The target is a UspA domain-containing protein with this sequence: MAFKTLFLAHAPDADKEKHRSVIETKMYRLFSVVVKNQEEALEVCSDFVKKENIDSILLCPGFTNNDVGEIARSAGKNVAVSVARGDGPSSKVSLEARKREGYLSKRTKD

The binder is a nanobody that starts as: QVQLQESGGGLVQAGGSLRLSCAASGITLSDYNSAWYRQTPGKQRERIAIIFLTDLIRYVDSVKGRFTISRDDAKNTMYLQMNSLIPEDTAVYYCNLGFSTYLEYESFWGRGTQVTVSS

Folding the sequences together gives this model.
């Protein structure tokens, strides 16, 4: 029917039940969900893999190598997992923006 | 009609063990994430163990190594084996089945079973 991707990003104030969207074409369906942490990411991945039969998961740079490994193992061999990695020259720009907005001080809040 | 019924709660001395069961009817366990929560008076209900739909198992740190979640799909029942119990484990324990996707949200709760751990 369509190629389906789940995109995950982090925000310390995320509510995974509210901060979600879908973009569709005839051939493509992109689900987006913003999560607080790895536990929520695993939960969202589990639900979408099994209930939406997604073909791929795309992860923002905030996911560590261990986080990516957990998601890939949980999603199984029939779901592609890709990670956007920060480019060295741009990493400082992104970090400064996140510091400005208080991301690091709020990351562990429920 | 969907029903989740917990059993196996009760009074136990510190250091003891209990096995909780949650029997499901009107619903198939393997179609949902299977979880145990607990709640003490005046506090929010806390998820302590889950089997995700992908079969990944996760625990909160306070029970890791002591509690084991499992399920038997043929019996449509999930379990929580609780070992090395401490007074802080005293709570009402609830089983939960659920998932959430873009267009669908489902969550079903049992009635709860009291666990009391005496020193």

The site covers a charged helix running from Glu39 to Glu52 of the target, with Glu70 and Ser74 on another helix, Arg20, Ser21, Val22 and Phe31 on strands, and Glu17 in a loop. Numbering is sequential along each chain and follows no antibody scheme.

All structures and outcomes come from comparing computed models of the interface, and none is measured. Each candidate is made from the best design so far, called the reference, and substitutions are always in the binder.

Q: Tyr102 in CDR3 rests on the target's Ser21, Val22, Phe31 and Phe48. How does Y102I fare?

A: It scores about level with the reference, which stays. Isoleucine keeps those partners and adds target Arg20, while contacts elsewhere are both gained and lost. This largely nonpolar patch apparently does not require a ring.

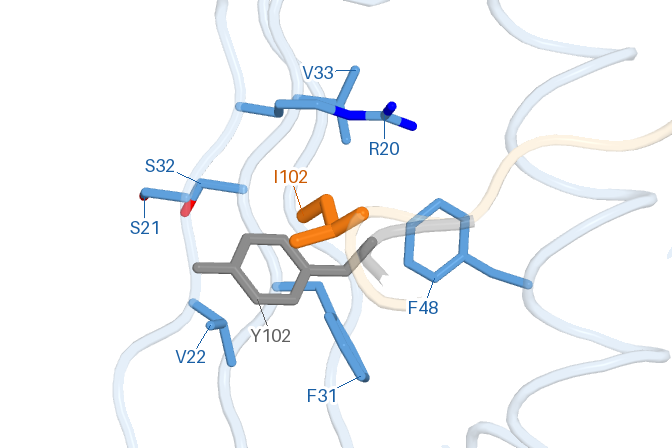
Y102I, with the old side chain gray, the new one orange, and target residues including Val22, Phe31 and Phe48 blue. The close-ups each come from a single predicted structure, whose polar contacts are dashed; the description keeps to bonds found in a majority of the models.

Q: Leu56 in CDR2 touches target Leu42 and Ser74. What does L56M do?

A: The candidate scores about the same and is set aside. The longer methionine also reaches target Glu70, without evident benefit.

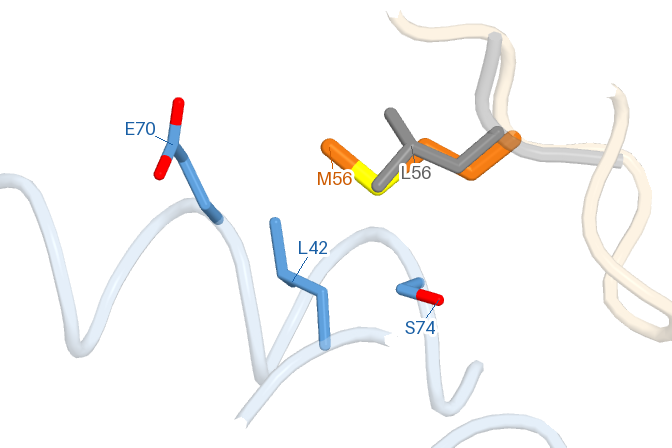
L56M with target Leu42, Glu70 and Ser74.

Q: Leu53 in CDR2 lies against target Lys50 and Lys51 and makes a backbone hydrogen bond to Ser46. What follows from L53H?

A: It scores far below the reference, and no reliable pose emerges. Polar histidine may be a poor cover for the lysines' hydrocarbon stems.

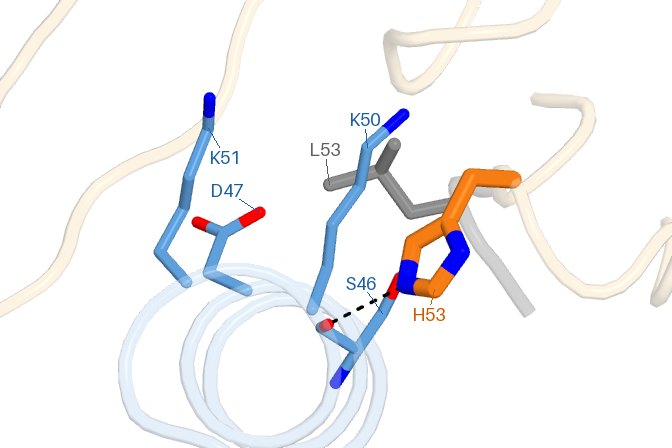
L53H with target Ser46, Lys50 and Lys51.

Q: Thr101 in CDR3 touches target Asp47, Phe48, Lys51 and Glu52, and hydrogen-bonds to Glu52 and, through the backbone, Arg20. How does T101P compare?

A: It scores far below, with the binder's placement uncertain. Proline removes both the hydroxyl and the backbone NH, and probably distorts the loop.

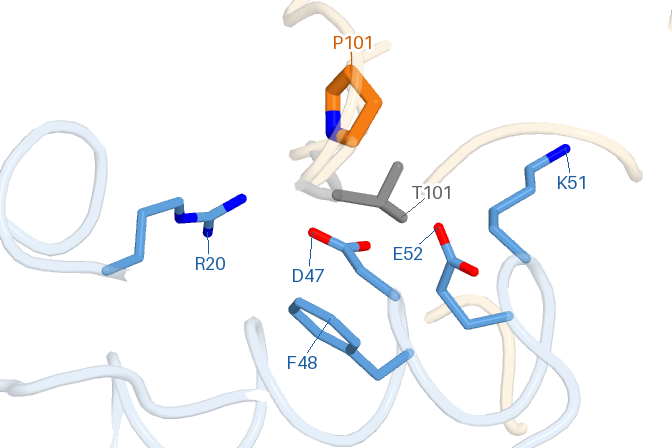
T101P with target Arg20, Lys51 and Glu52.

Q: What about T101S, at the same threonine between target Arg20 and Glu52?

A: This candidate scores above the reference and replaces it. Serine keeps both hydrogen bonds but leaves target Asp47 and Phe48, while binder Phe99 also leaves Asp47. Binder Tyr102 gains a backbone hydrogen bond to target Glu52, suggesting that the loop settles better without the methyl group.

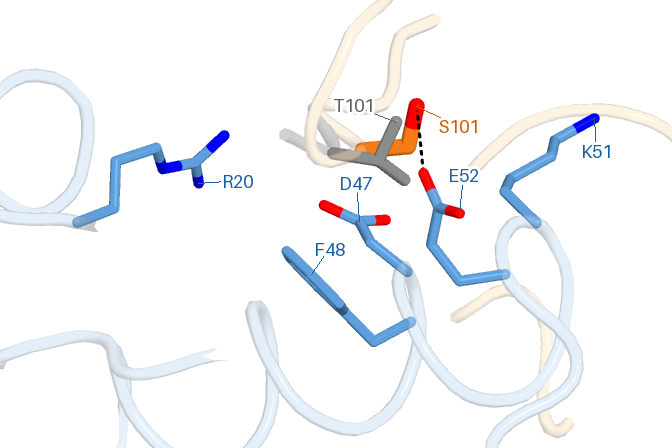
T101S with target Arg20, Asp47, Phe48 and Glu52.

Q: Ser100 in CDR3 hydrogen-bonds to target Glu17 and Arg20, with a backbone bond to Asp47. What is the effect of S100D?

A: It scores far below the reference. Aspartate forms a salt bridge with Arg20 but sits close to the negative Glu17, which loses contact with binder Tyr105. Repulsion likely outweighs the new pairing.

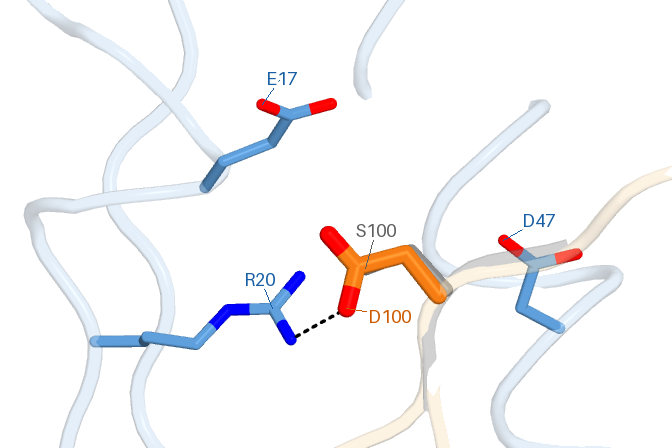
S100D with target Glu17, Arg20 and Asp47.

Q: In CDR2, Phe52 covers target Leu42, Glu43 and Ser46, and Leu53 meets target Lys50 and Lys51. How do F52Y and L53T fare together?

A: The pair scores far below and yields no dependable pose. Both add hydroxyls where nonpolar side chains lay on the helix, which may be costly, but their effects cannot be separated.

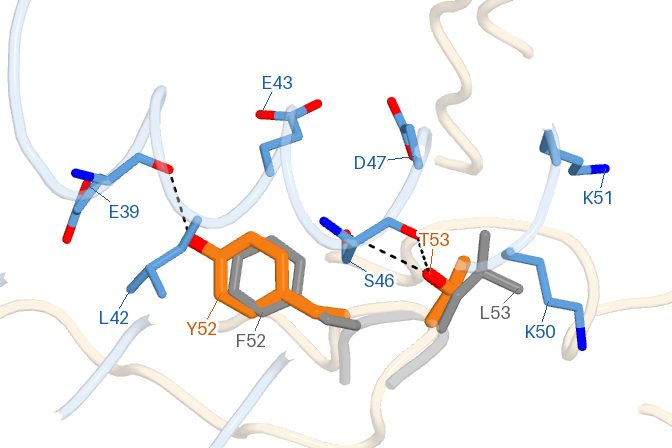
F52Y and L53T with target Leu42, Glu43, Ser46, Lys50 and Lys51.

Q: What happens when F52I alone replaces the ring over target Leu42, Glu43 and Ser46?

A: The candidate scores below the reference. Isoleucine no longer reaches Glu43, and binder Arg58 loses its salt bridge to target Glu39. The broad ring probably fills this space better.

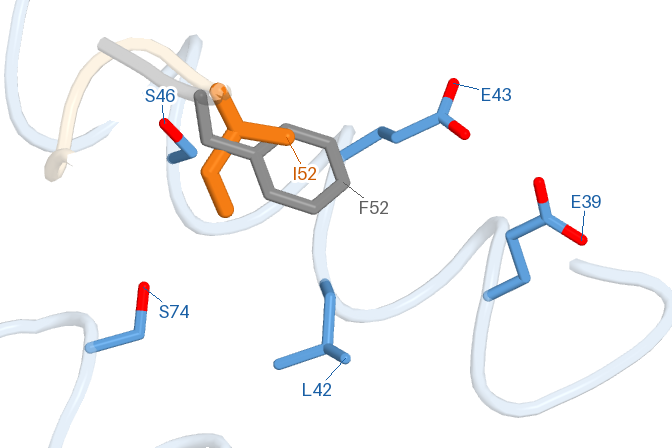
F52I with target Glu39, Leu42, Glu43 and Ser46.

Q: Phe99 in CDR3 leans on target Lys51, and its neighbour Ser100 links target Glu17 and Arg20. What comes of F99K with S100N?

A: Together they score far below, and the complex cannot be modelled with confidence. Lysine may repel Lys51, or asparagine may crowd the serine's space, but neither is tested alone.

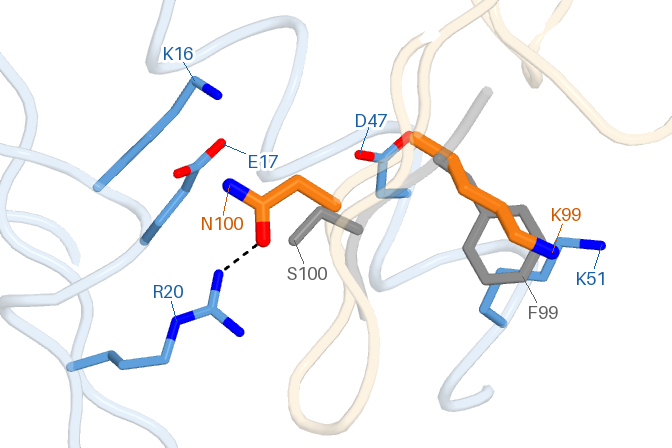
F99K and S100N with target Glu17, Arg20, Asp47 and Lys51.

Q: How does F99D do in place of the ring against target Lys51?

A: It scores far below the reference, with no trustworthy pose. Aspartate could in principle pair with lysine, but losing nonpolar surface and adding negative charge near target Asp47 may matter more.

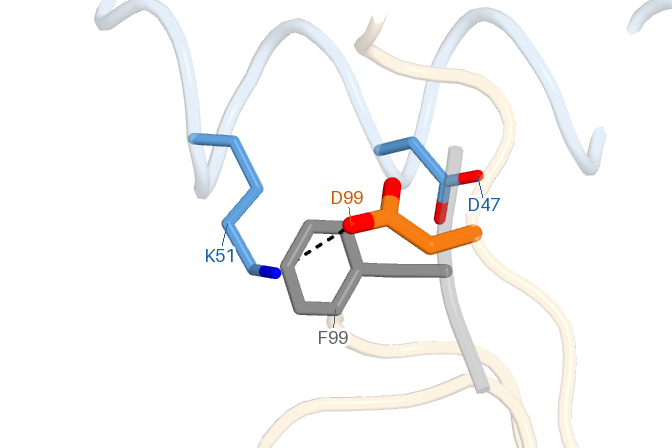
F99D with target Asp47 and Lys51.

Q: Binder Leu56 touches target Leu42 and Ser74, and Tyr105 in CDR3 touches target Glu17. What do L56M and Y105R do together?

A: The candidate scores above the reference, and both substitutions carry forward. Met56 adds contact with target Glu70. Arg105 forms a salt bridge with Glu17, though it lies near the target's positive Arg20. Since L56M alone made little difference in an earlier background, the arginine is the likelier contributor.

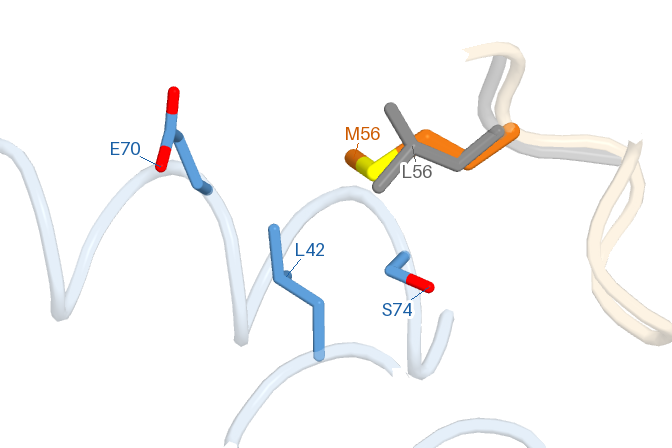
L56M with target Leu42, Glu70 and Ser74.

Q: Thr54 in CDR2 nestles among target Ser46, Val49, Lys50 and Ser74, while binder Ser100 bonds to target Glu17 and Arg20. How does T54N with S100Y compare?

A: It scores far below. Asn54 loses the packing against Val49, Lys50 and Ser74, and its hydrogen bond to Ser74 moves to that residue's backbone. Tyr100 touches Glu17 but loses the bonds to Glu17 and Arg20. Either loss could explain the drop.

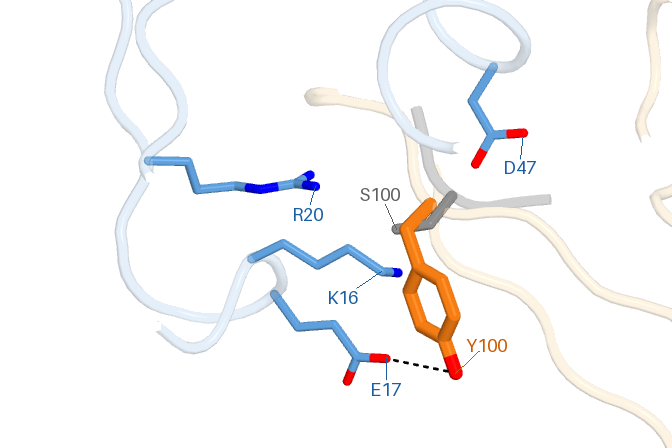
S100Y with target Lys16, Glu17, Arg20 and Asp47.

Q: Binder Ser100 and Ser101 together hydrogen-bond to target Glu17, Arg20, Asp47 and Glu52. What results from S100Y with S101D?

A: The candidate scores far below the reference and finds no convincing placement. Tyrosine may be too bulky and aspartate may repel Glu52, though the share of each is unknown.

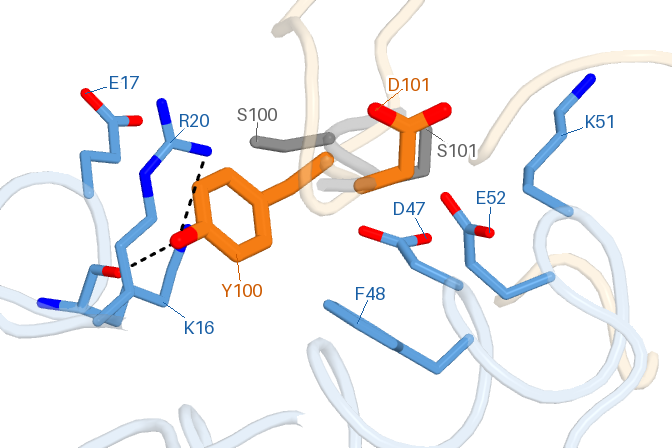
S100Y and S101D with target Glu17, Arg20, Asp47 and Glu52.

Q: Binder Ser101 sits against target Lys51 and Glu52. What does S101T do in the present reference?

A: It scores below. Threonine regains contact with target Asp47, but the backbone bond between binder Tyr102 and target Glu52 disappears. This mirrors T101S and supports the idea that the bond matters more than the extra packing.

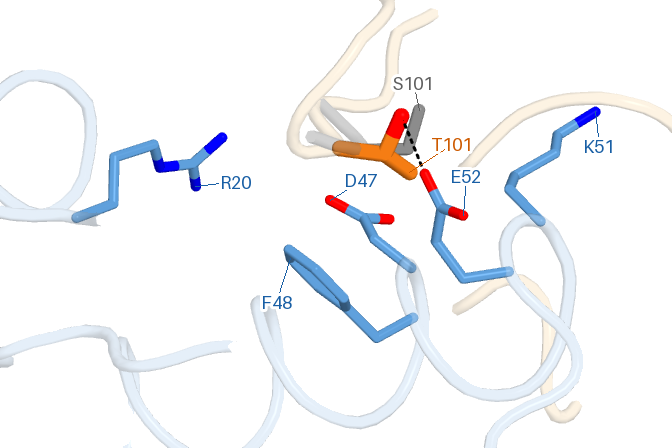
S101T with target Asp47, Lys51 and Glu52.

Q: F99N puts a neutral amide where the ring meets target Lys51. How does it fare?

A: It scores far below the reference. Asparagine still touches Lys51, but binder Tyr102 comes away from target Phe48. Taken with the other substitutions here, this suggests that the ring both covers the lysine and braces the loop.

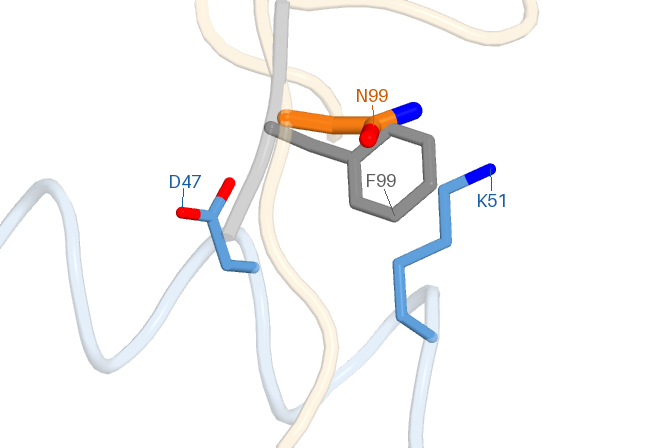
F99N with target Asp47 and Lys51.

Q: Binder Ser101 bonds to target Glu52, and binder Tyr102 covers target Ser21, Val22, Phe31 and Phe48. What about S101R with Y102L?

A: The pair scores below the reference. Arg101 gains a salt bridge to Glu52 and a hydrogen bond to the backbone of target Lys51, while Leu102 loses Ser21. Arginine's bulk or leucine's smaller footprint may offset the gains.

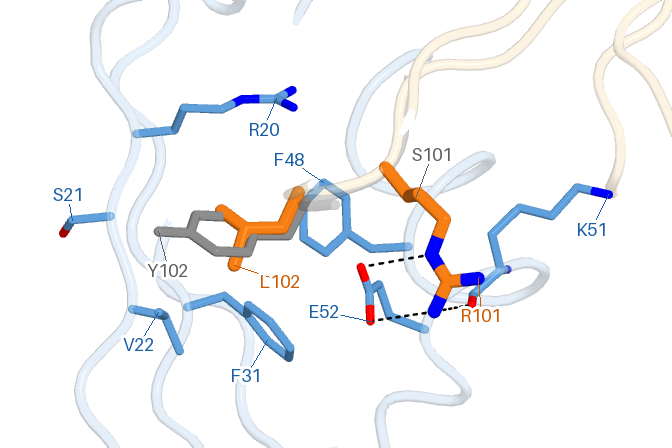
S101R and Y102L with target Ser21, Val22, Phe31, Phe48, Lys51 and Glu52.

Q: Gly98 in CDR3 has no consistent contact with the target. What does G98R change?

A: The candidate scores above the reference and takes its place. Arginine only grazes target Glu43, so the contacts do not explain the gain. Attraction to the acidic surface or a stiffer loop might contribute.

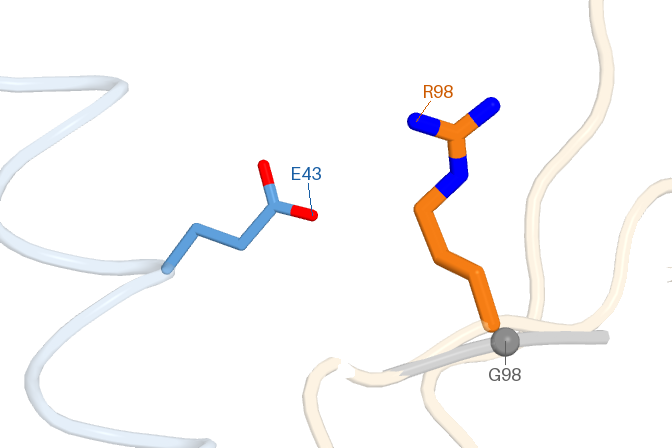
G98R with target Glu43.

The best design carries L56M, G98R, T101S and Y105R. It scores far above the start, and its interface is predicted with confidence. Its sequence is: QVQLQESGGGLVQAGGSLRLSCAASGITLSDYNSAWYRQTPGKQRERIAIIFLTDMIRYVDSVKGRFTISRDDAKNTMYLQMNSLIPEDTAVYYCNLRFSSYLERESFWGRGTQVTVSS

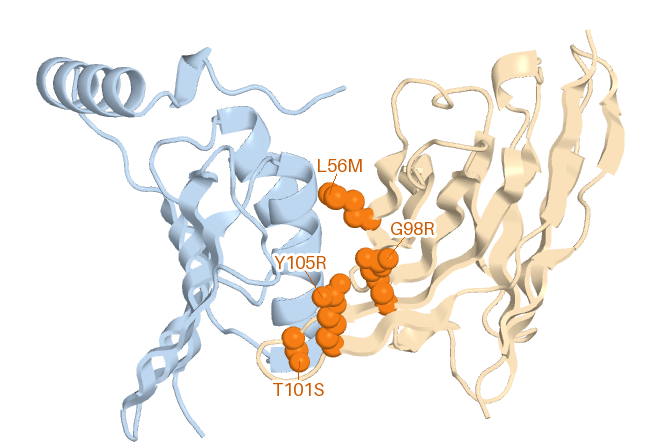
The final complex, with the target pale blue, the binder pale orange and the side chains that differ from the start as orange spheres.

The predictions favor a binder that lays nonpolar side chains along the target's charged helix: Phe52 over target Leu42 and Glu43, Leu53 over target Lys50 and Lys51, and Phe99 against that same Lys51. Binder Thr54 fits between target Ser46 and Ser74. The binder's Asp31, Asn33, Arg47 and Arg58 supply hydrogen bonds and salt bridges, although no candidate tests them.

In CDR3, the models prefer small serines at 100 and 101, bonding to target Glu17, Arg20 and Glu52, followed by tyrosine or isoleucine on the nonpolar patch. Binder position 56 accepts leucine or methionine. Arginine is favored at 98 and probably at 105, though neither is among the final model's firm contacts.

The predictions argue against polar or charged replacements at binder positions 53 and 99, losing the ring at 52, aspartate and probably bulk at 100, and proline or threonine at 101. A new salt bridge on this mixed surface does not guarantee better predicted binding, so neighbouring charges and available room also need weighing.